The only cysteine in this target, an N-acetyltransferase from Micrococcales, sits in a short loop between a strand and a helix. That stretch and a group of nearby arginines form the site approached by our binder, a 113-residue nanobody.

The target sequence: MDAHVTKHPEQDRYVLTVDGQERGELTYLTSDTTIELPHTFVDPALRGTGLGVRLVREALEDIRDTTDLRVIPTCPFIATWLLKNPEYRDLTRR

The starting nanobody: EVQLVESGGGVVQPGGSLRLSCVASRIDVEDTFMAWYRQTPGNQRDWLATILDDGDILYADSVKGRFTVSRDNAKNTVYLQMNSLRPEDTALYYCRDIGNDYWGQGTLVTVSS

Here is the predicted structure of the unmutated complex.
Amino acid sequence: MDAHVTKHPEQDRYVLTVDGQERGELTYLTSDTTIELPHTFVDPALRGTGLGVRLVREALEDIRDTTDLRVIPTCPFIATWLLKNPEYRDLTRR
Amino acid sequence: EVQLVESGGGVVQPGGSLRLSCVASRIDVEDTFMAWYRQTPGNQRDWLATILDDGDILYADSVKGRFTVSRDNAKNTVYLQMNSLRPEDTALYYCRDIGNDYWGQGTLVTVSS
């Protein structure tokens, strides 16, 4: 299983590809100072594989490393993940 | 199943104030991310503010400085204090538990002279 997470700024989203096929996305809405994360989707056939977590984690790491934007976590999946992963919580405090 | 009940809506003149309440059942409001949204007819719900489990609060630019969120954990309630109300604040206001993706039924705020 060959999985990659890539940013597609022309579509305002991060894309999860698995074996060359798009199987998930994390969409965002930016302002000058914030990035709202309202929606995450992963193909139901991939549920339980950890790829949803990978999509979220890698998107958050990219936001941390390449932007100064403050994360606004309005997606249920991302909010639940942040509750369990406090080391990423500083992204909501920038 | 989570239950969220909003209250405190009503009719107020421009420049006035209202305080909305959201009482939660079957969850503790300090264990999730709680949010306020509003909706006008024919439009999607607009995010206004989120209070995180640790008490940090995020605001949309459109309401920053006029709206304040607070939480009373003993009453399991989240509040939205709305000041300096304008006619464009007229909407149905919703409370949401983001982590569990539950919404209240909404409370109507009308700002008119």

Nothing here has been measured at the bench, so every structure and every effect on binding is a computational prediction. Numbering runs sequentially along each chain and follows no antibody scheme.

In the starting model, the binder's Phe33 in CDR1 rests against the target's Pro73, Ala79, Leu82 and Leu83. Aspartates in CDR2 pair with target Arg89 and Arg93, CDR3 lies along target Thr74 to Thr80, and framework Trp47 covers target Ile72 and Thr74. Each candidate is made from the best design so far, the incumbent, and compared with it. All mutations are in the binder.

## Candidate 1: F33L and I98Y

All told, the F33L and I98Y variant is predicted to bind far more weakly. Phe33 had filled a hydrophobic patch on the target, while Ile98 in CDR3 lay against target Thr74 and Ala79. The variant cannot be placed reliably, so there are no new contacts to read. Shrinking one side chain and enlarging the other could each spoil the fit.

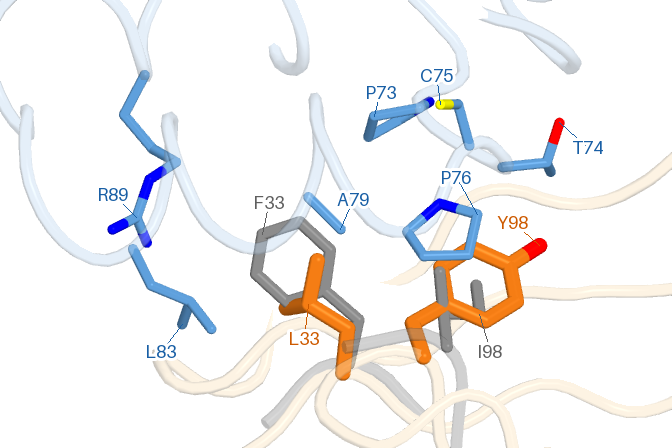
F33L and I98Y are laid onto the earlier pose near target Pro73, Thr74, Ala79 and Leu83, with old side chains gray, new ones orange and target residues blue. In every panel, a dashed line is a polar contact in that particular model; some don't hold up in repeat predictions, and the text doesn't count them.

## Candidate 2: G99Y

For G99Y, the prediction is reduced binding. Gly99 in CDR3 makes a backbone hydrogen bond to target Thr80, and with tyrosine there the model finds no convincing arrangement. I suspect the ring is too bulky so close to the helix.

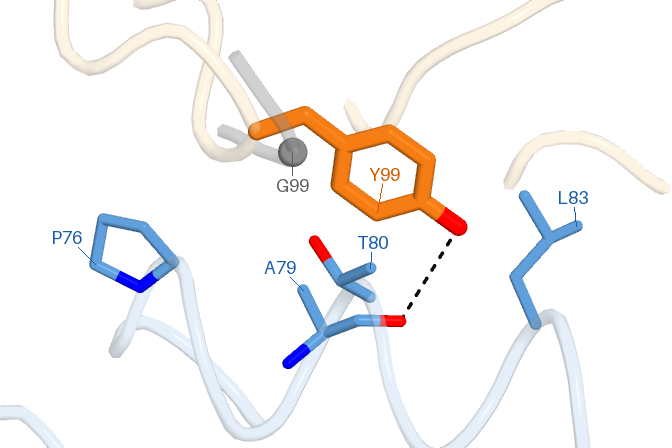
G99Y is shown with target Pro76, Ala79, Thr80 and Leu83.

## Candidate 3: F33L and D56G

Against the incumbent, F33L with D56G loses heavily on predicted affinity. The pair removes both the aromatic ring and the salt bridge from CDR2 Asp56 to target Arg93, and the binder's placement becomes uncertain. F33L has now featured in two large losses, though never alone.

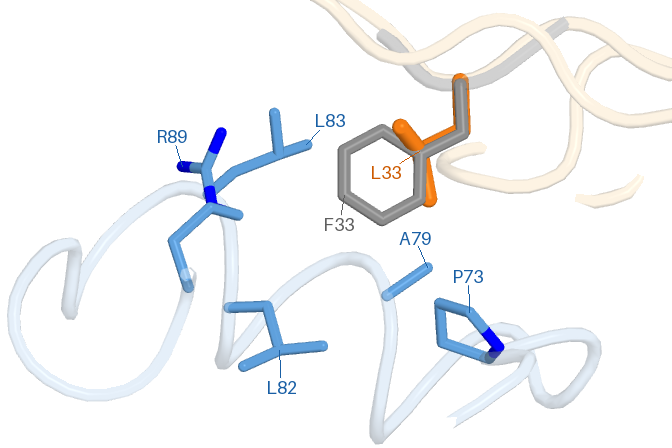
F33L is laid onto the earlier pose beside target Pro73, Ala79, Leu82, Leu83 and Arg89.

## Candidate 4: L58S

L58S probably makes a much better binder, according to the model. Leu58 in CDR2 leaned on target Ile72, whereas serine hydrogen-bonds to target Arg70. The binder's Lys64 no longer sits near that arginine's like charge, and its Phe33 and Asp54 both gain contact with target Arg89. A small polar side chain seems to suit this charged edge and let the binder settle. L58S is carried forward.

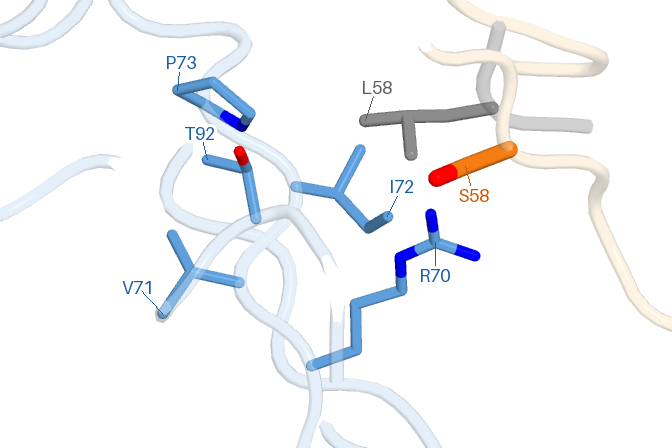
L58S is shown with target Arg70, Ile72 and Thr92.

## Candidate 5: D53Y and G99N

Predicted affinity after D53Y and G99N is reduced. Tyr53 in CDR2 keeps the contact with target Leu83 but gives up the salt bridge to Arg89. Asn99 hydrogen-bonds to target Thr80 and the Ala79 backbone, where the incumbent's glycine only brushes the helix. Meanwhile, the binder's Phe33 leaves Arg89 and its Ile98 leaves Ala79, so the added hydrogen bonds may come at the cost of packing.

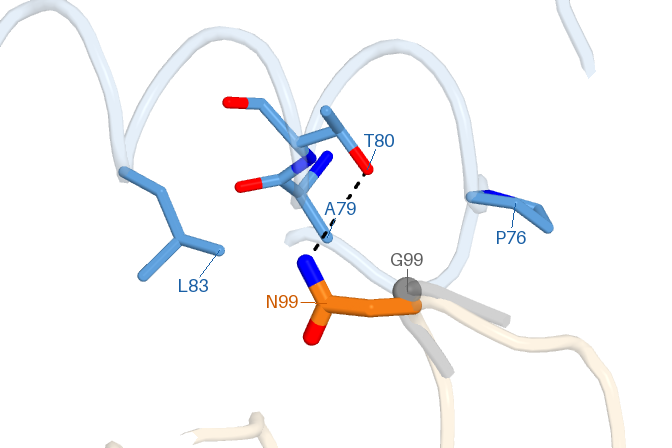
G99N is shown with target Pro76, Ala79, Thr80 and Leu83.

## Candidate 6: R96W

Under R96W, modelled binding is far worse. Arg96 in CDR3 donates a hydrogen bond to the backbone of target Thr74, and the tryptophan variant has no dependable placement. The rigid indole may simply not fit where a flexible arginine does.

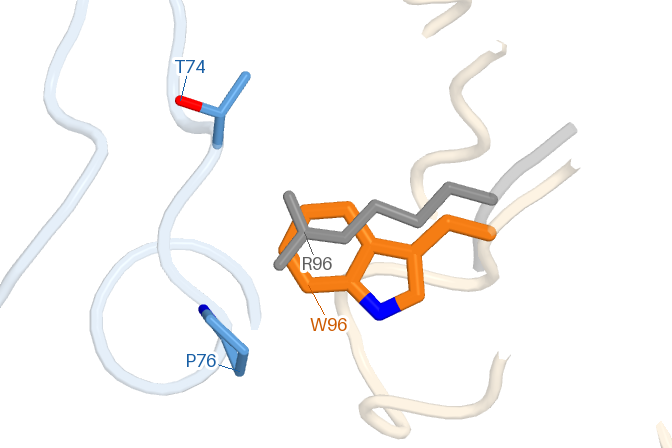
R96W is shown with target Thr74 and Pro76.

## Candidate 7: D56R

The D56R variant is expected to bind more weakly. The new arginine still touches target Arg93, but loses the salt bridge and brings positive charge close to target Arg70. Repulsion on this basic surface is the natural explanation.

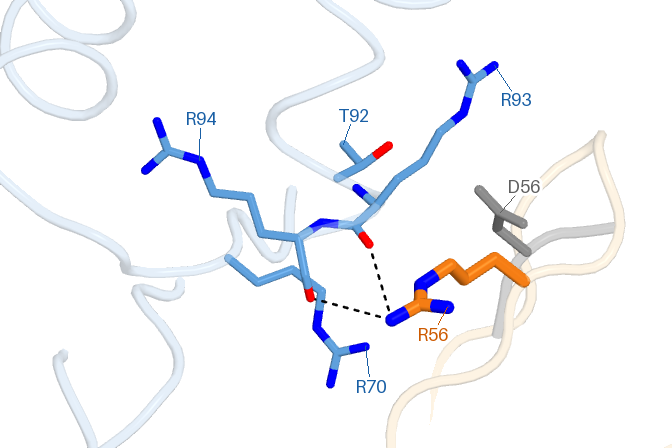
D56R is shown with target Arg70, Thr92, Arg93 and Arg94.

## Candidate 8: L52W and D54A

L52W with D54A sharply reduces predicted binding. In CDR2, Leu52 sat against target Thr92 and Asp54 bridged target Arg89 and Arg93. No trustworthy complex emerges, so I cannot separate the added bulk from the lost charge.

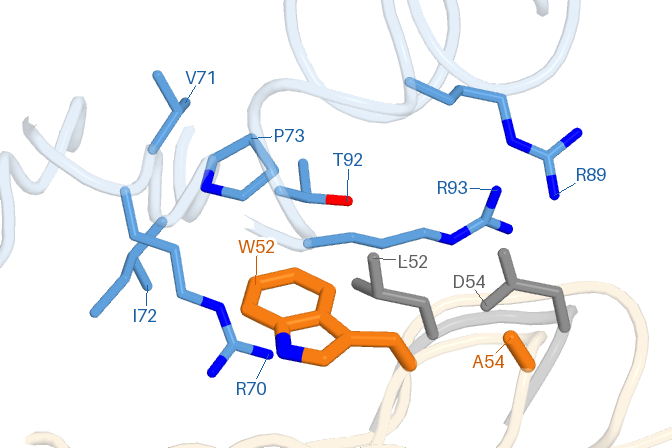
L52W and D54A are shown with target Arg70, Ile72, Arg89, Thr92 and Arg93.

## Candidate 9: D53S and D54E

The D53S and D54E variant falls far behind the incumbent in computed affinity. Ser53 only grazes target Leu83 and Arg89, while Glu54 pairs with Arg89 but no longer with Arg93. The binder's Phe33 also slips off Arg89. The loop's thinned charge network may be responsible, even though position 54 stays acidic.

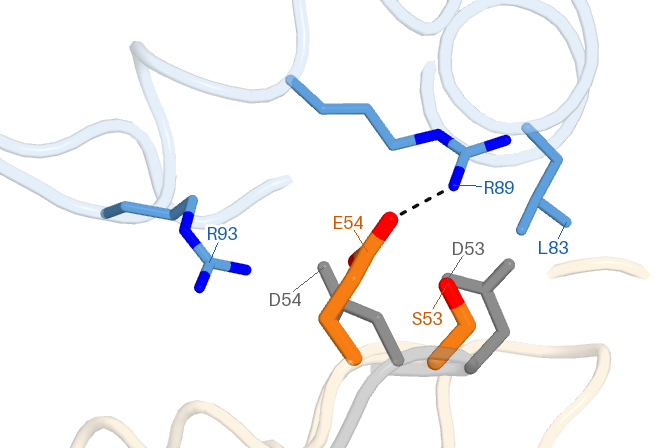
D53S and D54E are shown with target Leu83, Arg89 and Arg93.

## Candidate 10: G55D and S58L

G55D with S58L is modelled as a much worse binder. Position 55 in CDR2 makes no lasting target contact as either residue. Leu58 touches target Arg70, Ile72 and Thr92, but cannot supply serine's hydrogen bond to Arg70. Given candidate 4, the reversion is the likelier cause.

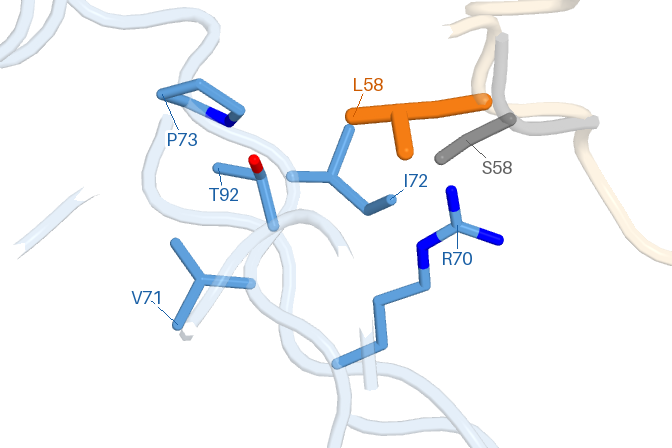
S58L is shown with target Arg70, Ile72 and Thr92.

## Candidate 11: G55D and G99P

After G55D and G99P, predicted affinity improves. Asp55 again stays off the target, while Pro99 nestles against target Ala79, Thr80 and Leu83, which glycine scarcely engaged. Proline offers a compact nonpolar surface and may stiffen CDR3. The contacts point to it, although neither mutation is tested alone. Both join the incumbent.

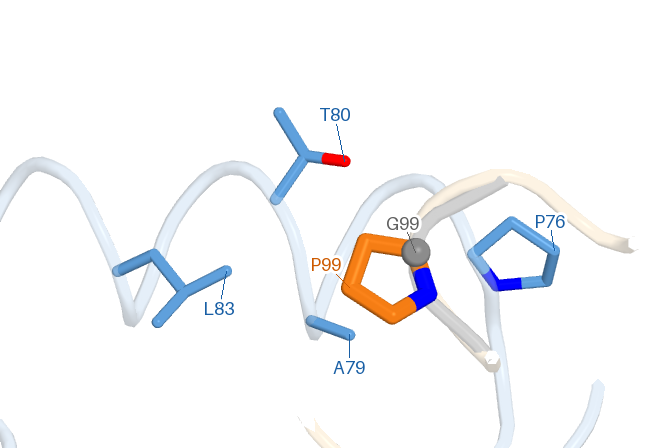
G99P is shown with target Pro76, Ala79, Thr80 and Leu83.

## Candidate 12: L52H

With L52H, computed binding is worse. Histidine touches target Thr92 just as leucine did. The binder's Ile57 gains a backbone hydrogen bond to target Arg70, but its Asp56 loses the salt bridge to Arg93. The polar ring may shift CDR2 unfavorably.

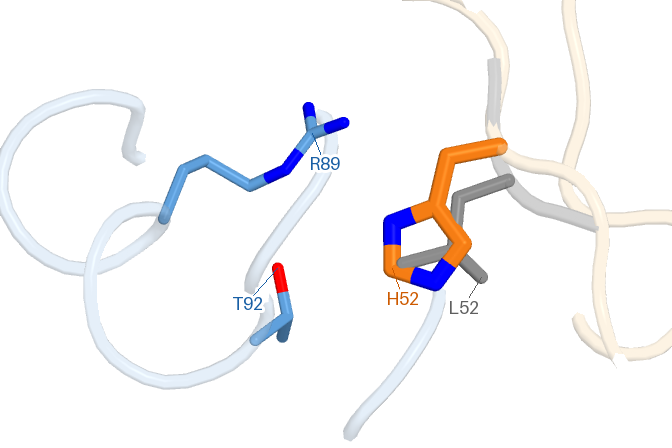
L52H is shown with target Arg89 and Thr92.

## Candidate 13: R96Y and P99V

Overall, the R96Y and P99V variant is predicted to bind about as well as the incumbent, which stays. Tyr96 loses the hydrogen bond to target Thr74, and Val99 keeps only target Leu83. The binder's Ile98 gains target Pro73, while its Phe33, Trp47 and Asp53 each shed a contact. The contacts do not explain the tie, but Arg96 is evidently replaceable in this combination.

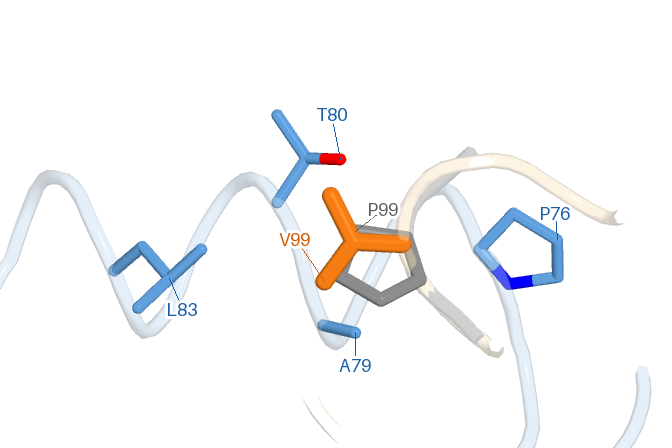
P99V is shown with target Pro76, Ala79, Thr80 and Leu83.

## Candidate 14: I98L and P99G

I98L with P99G is predicted to reduce binding greatly. Leu98 keeps target Thr74 but loses Ala79, and Gly99 trades proline's packing for a backbone hydrogen bond to target Thr80. Both mutations take nonpolar contact away from the helix, which plausibly accounts for the drop.

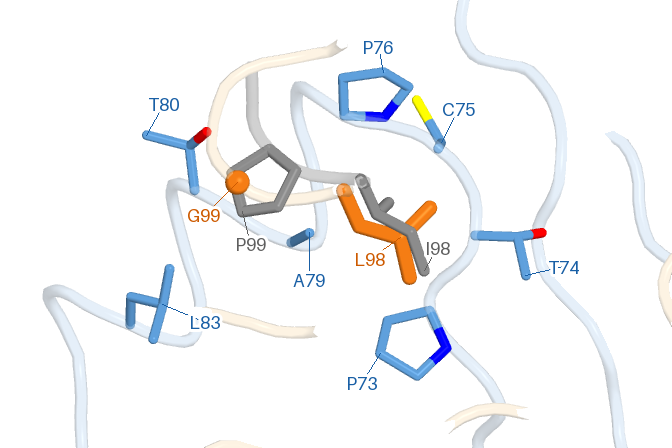
I98L and P99G are shown with target Thr74, Ala79, Thr80 and Leu83.

## Candidate 15: R96L and D101V

Set against the incumbent, R96L with D101V loses by a wide margin in modelled affinity. Leu96 has no stable contact to replace the bond to target Thr74. Val101 in CDR3 rests on target Pro76, as aspartate did. The binder's Asp56 also loses its salt bridge to Arg93, while Ile57 gains the backbone bond to Arg70. The lost polar interactions may matter, but neither mutation is isolated.

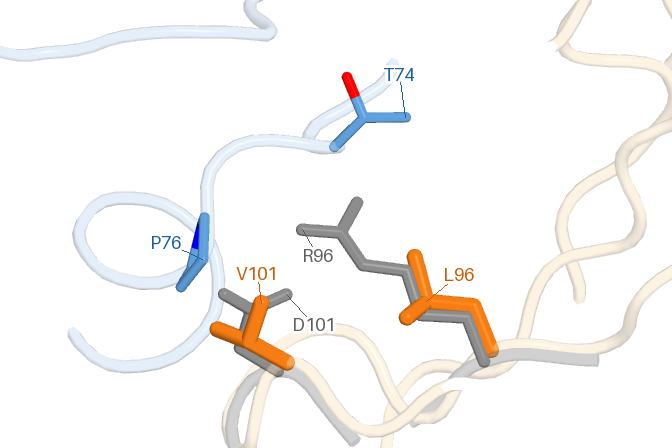
R96L and D101V are shown with target Thr74 and Pro76.

## Candidate 16: D101E

D101E probably gives a worse binder, by the prediction. Glutamate keeps both the charge and the contact with target Pro76, so the contacts offer no explanation.

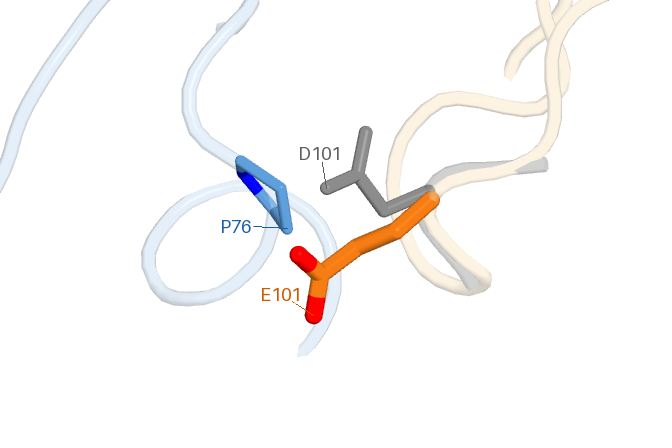
D101E is shown with target Pro76.

## Candidate 17: D31F and F33Y

Expected affinity after D31F and F33Y is much reduced. Position 31 in CDR1 merely skims target Leu83 before and after. Tyr33 keeps the hydrophobic patch but loses target Arg89. Its hydroxyl may be unwelcome in that nonpolar setting, or Phe31 may disturb the loop.

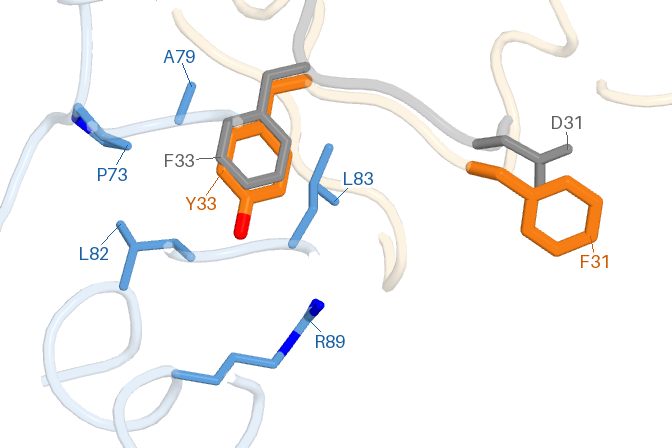
D31F and F33Y are shown with target Pro73, Ala79, Leu82, Leu83 and Arg89.

## Candidate 18: T50V and D53G

Under T50V and D53G, predicted binding is better. Position 50 in CDR2 remains marginal to target Ile72, and Gly53 gives up both target Leu83 and the salt bridge to Arg89.

The interface rearranges around them. The binder's Phe33 and Asp54 let go of Arg89 and its Leu52 leaves Thr92, while Phe33 and Asp56 take up Thr92 and Trp47 reaches target Glu36. Glycine may free the loop to reseat, though valine could contribute. Both mutations are kept.

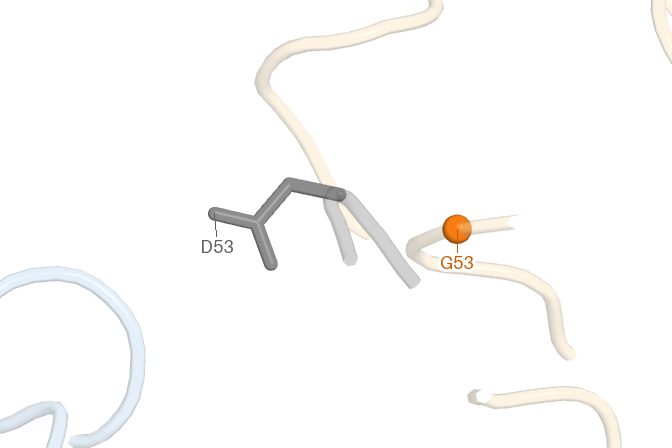
D53G is shown with the old binder laid onto the new pose, and no target residue is near enough to draw.

## Candidate 19: I98K

The I98K variant is predicted to bind far more weakly. Ile98 lay against target Thr74 and Ala79, and with lysine the model cannot settle on a complex. Burying a charge in that close packing is probably costly.

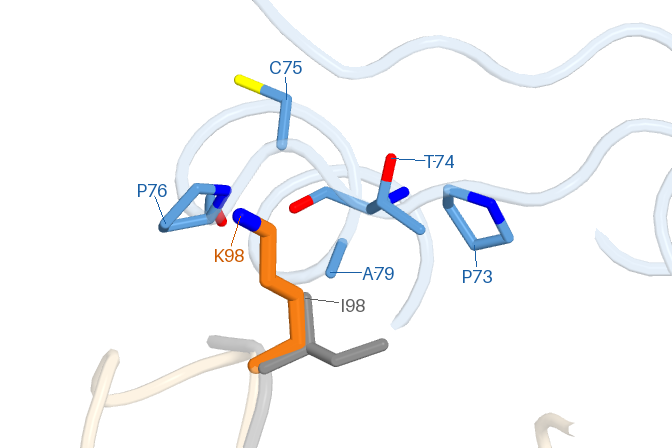
I98K is laid onto the earlier pose near target Pro73, Thr74, Pro76 and Ala79.

## What the target wants

The best design overall is candidate 18, carrying T50V, D53G, G55D, L58S and G99P. Its interface is confidently modelled, and it is predicted to bind far better than the start.

The final sequence: EVQLVESGGGVVQPGGSLRLSCVASRIDVEDTFMAWYRQTPGNQRDWLAVILGDDDISYADSVKGRFTVSRDNAKNTVYLQMNSLRPEDTALYYCRDIPNDYWGQGTLVTVSS

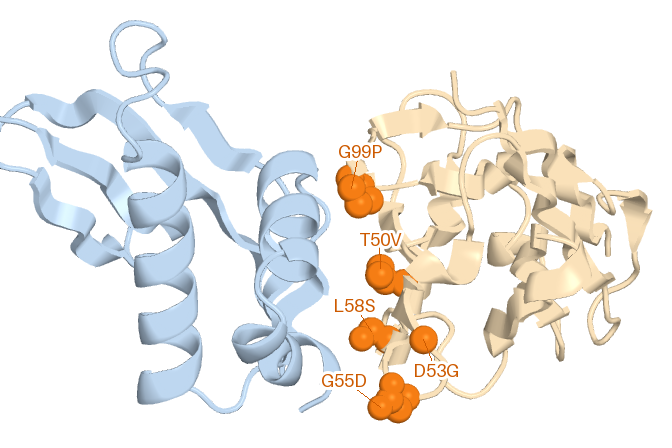
The final complex shows the target in pale blue and the binder in pale orange, with side chains that differ from the start as orange spheres.

The predictions favor close nonpolar packing on the target's surface from Pro73 to Leu83. In the binder, that means phenylalanine at 33, isoleucine at 98 and a compact residue at 99, where proline features in the best design. Trp47 covers target Ile72 and Thr74 and hydrogen-bonds to Glu36, while Leu52 ends up against Leu83 and Arg89.

Around that core, the models favor small polar or acidic side chains. The binder's Ser58, the clearest single gain, joins the Ile57 backbone in bonding to target Arg70. Asp56 hydrogen-bonds to target Thr92 and lies against Arg93. In CDR3, Arg96 holds the target's Thr74 backbone and Asp101 rests on Pro76. The early salt bridges to Arg89 prove dispensable once CDR2 reseats.

The predictions argue against positive charge at 56 or 98, leucine at 58, histidine at 52, tryptophan at 96, tyrosine at 99 and glutamate at 101. Replacing Phe33 also looks risky, although it was only ever changed alongside another mutation.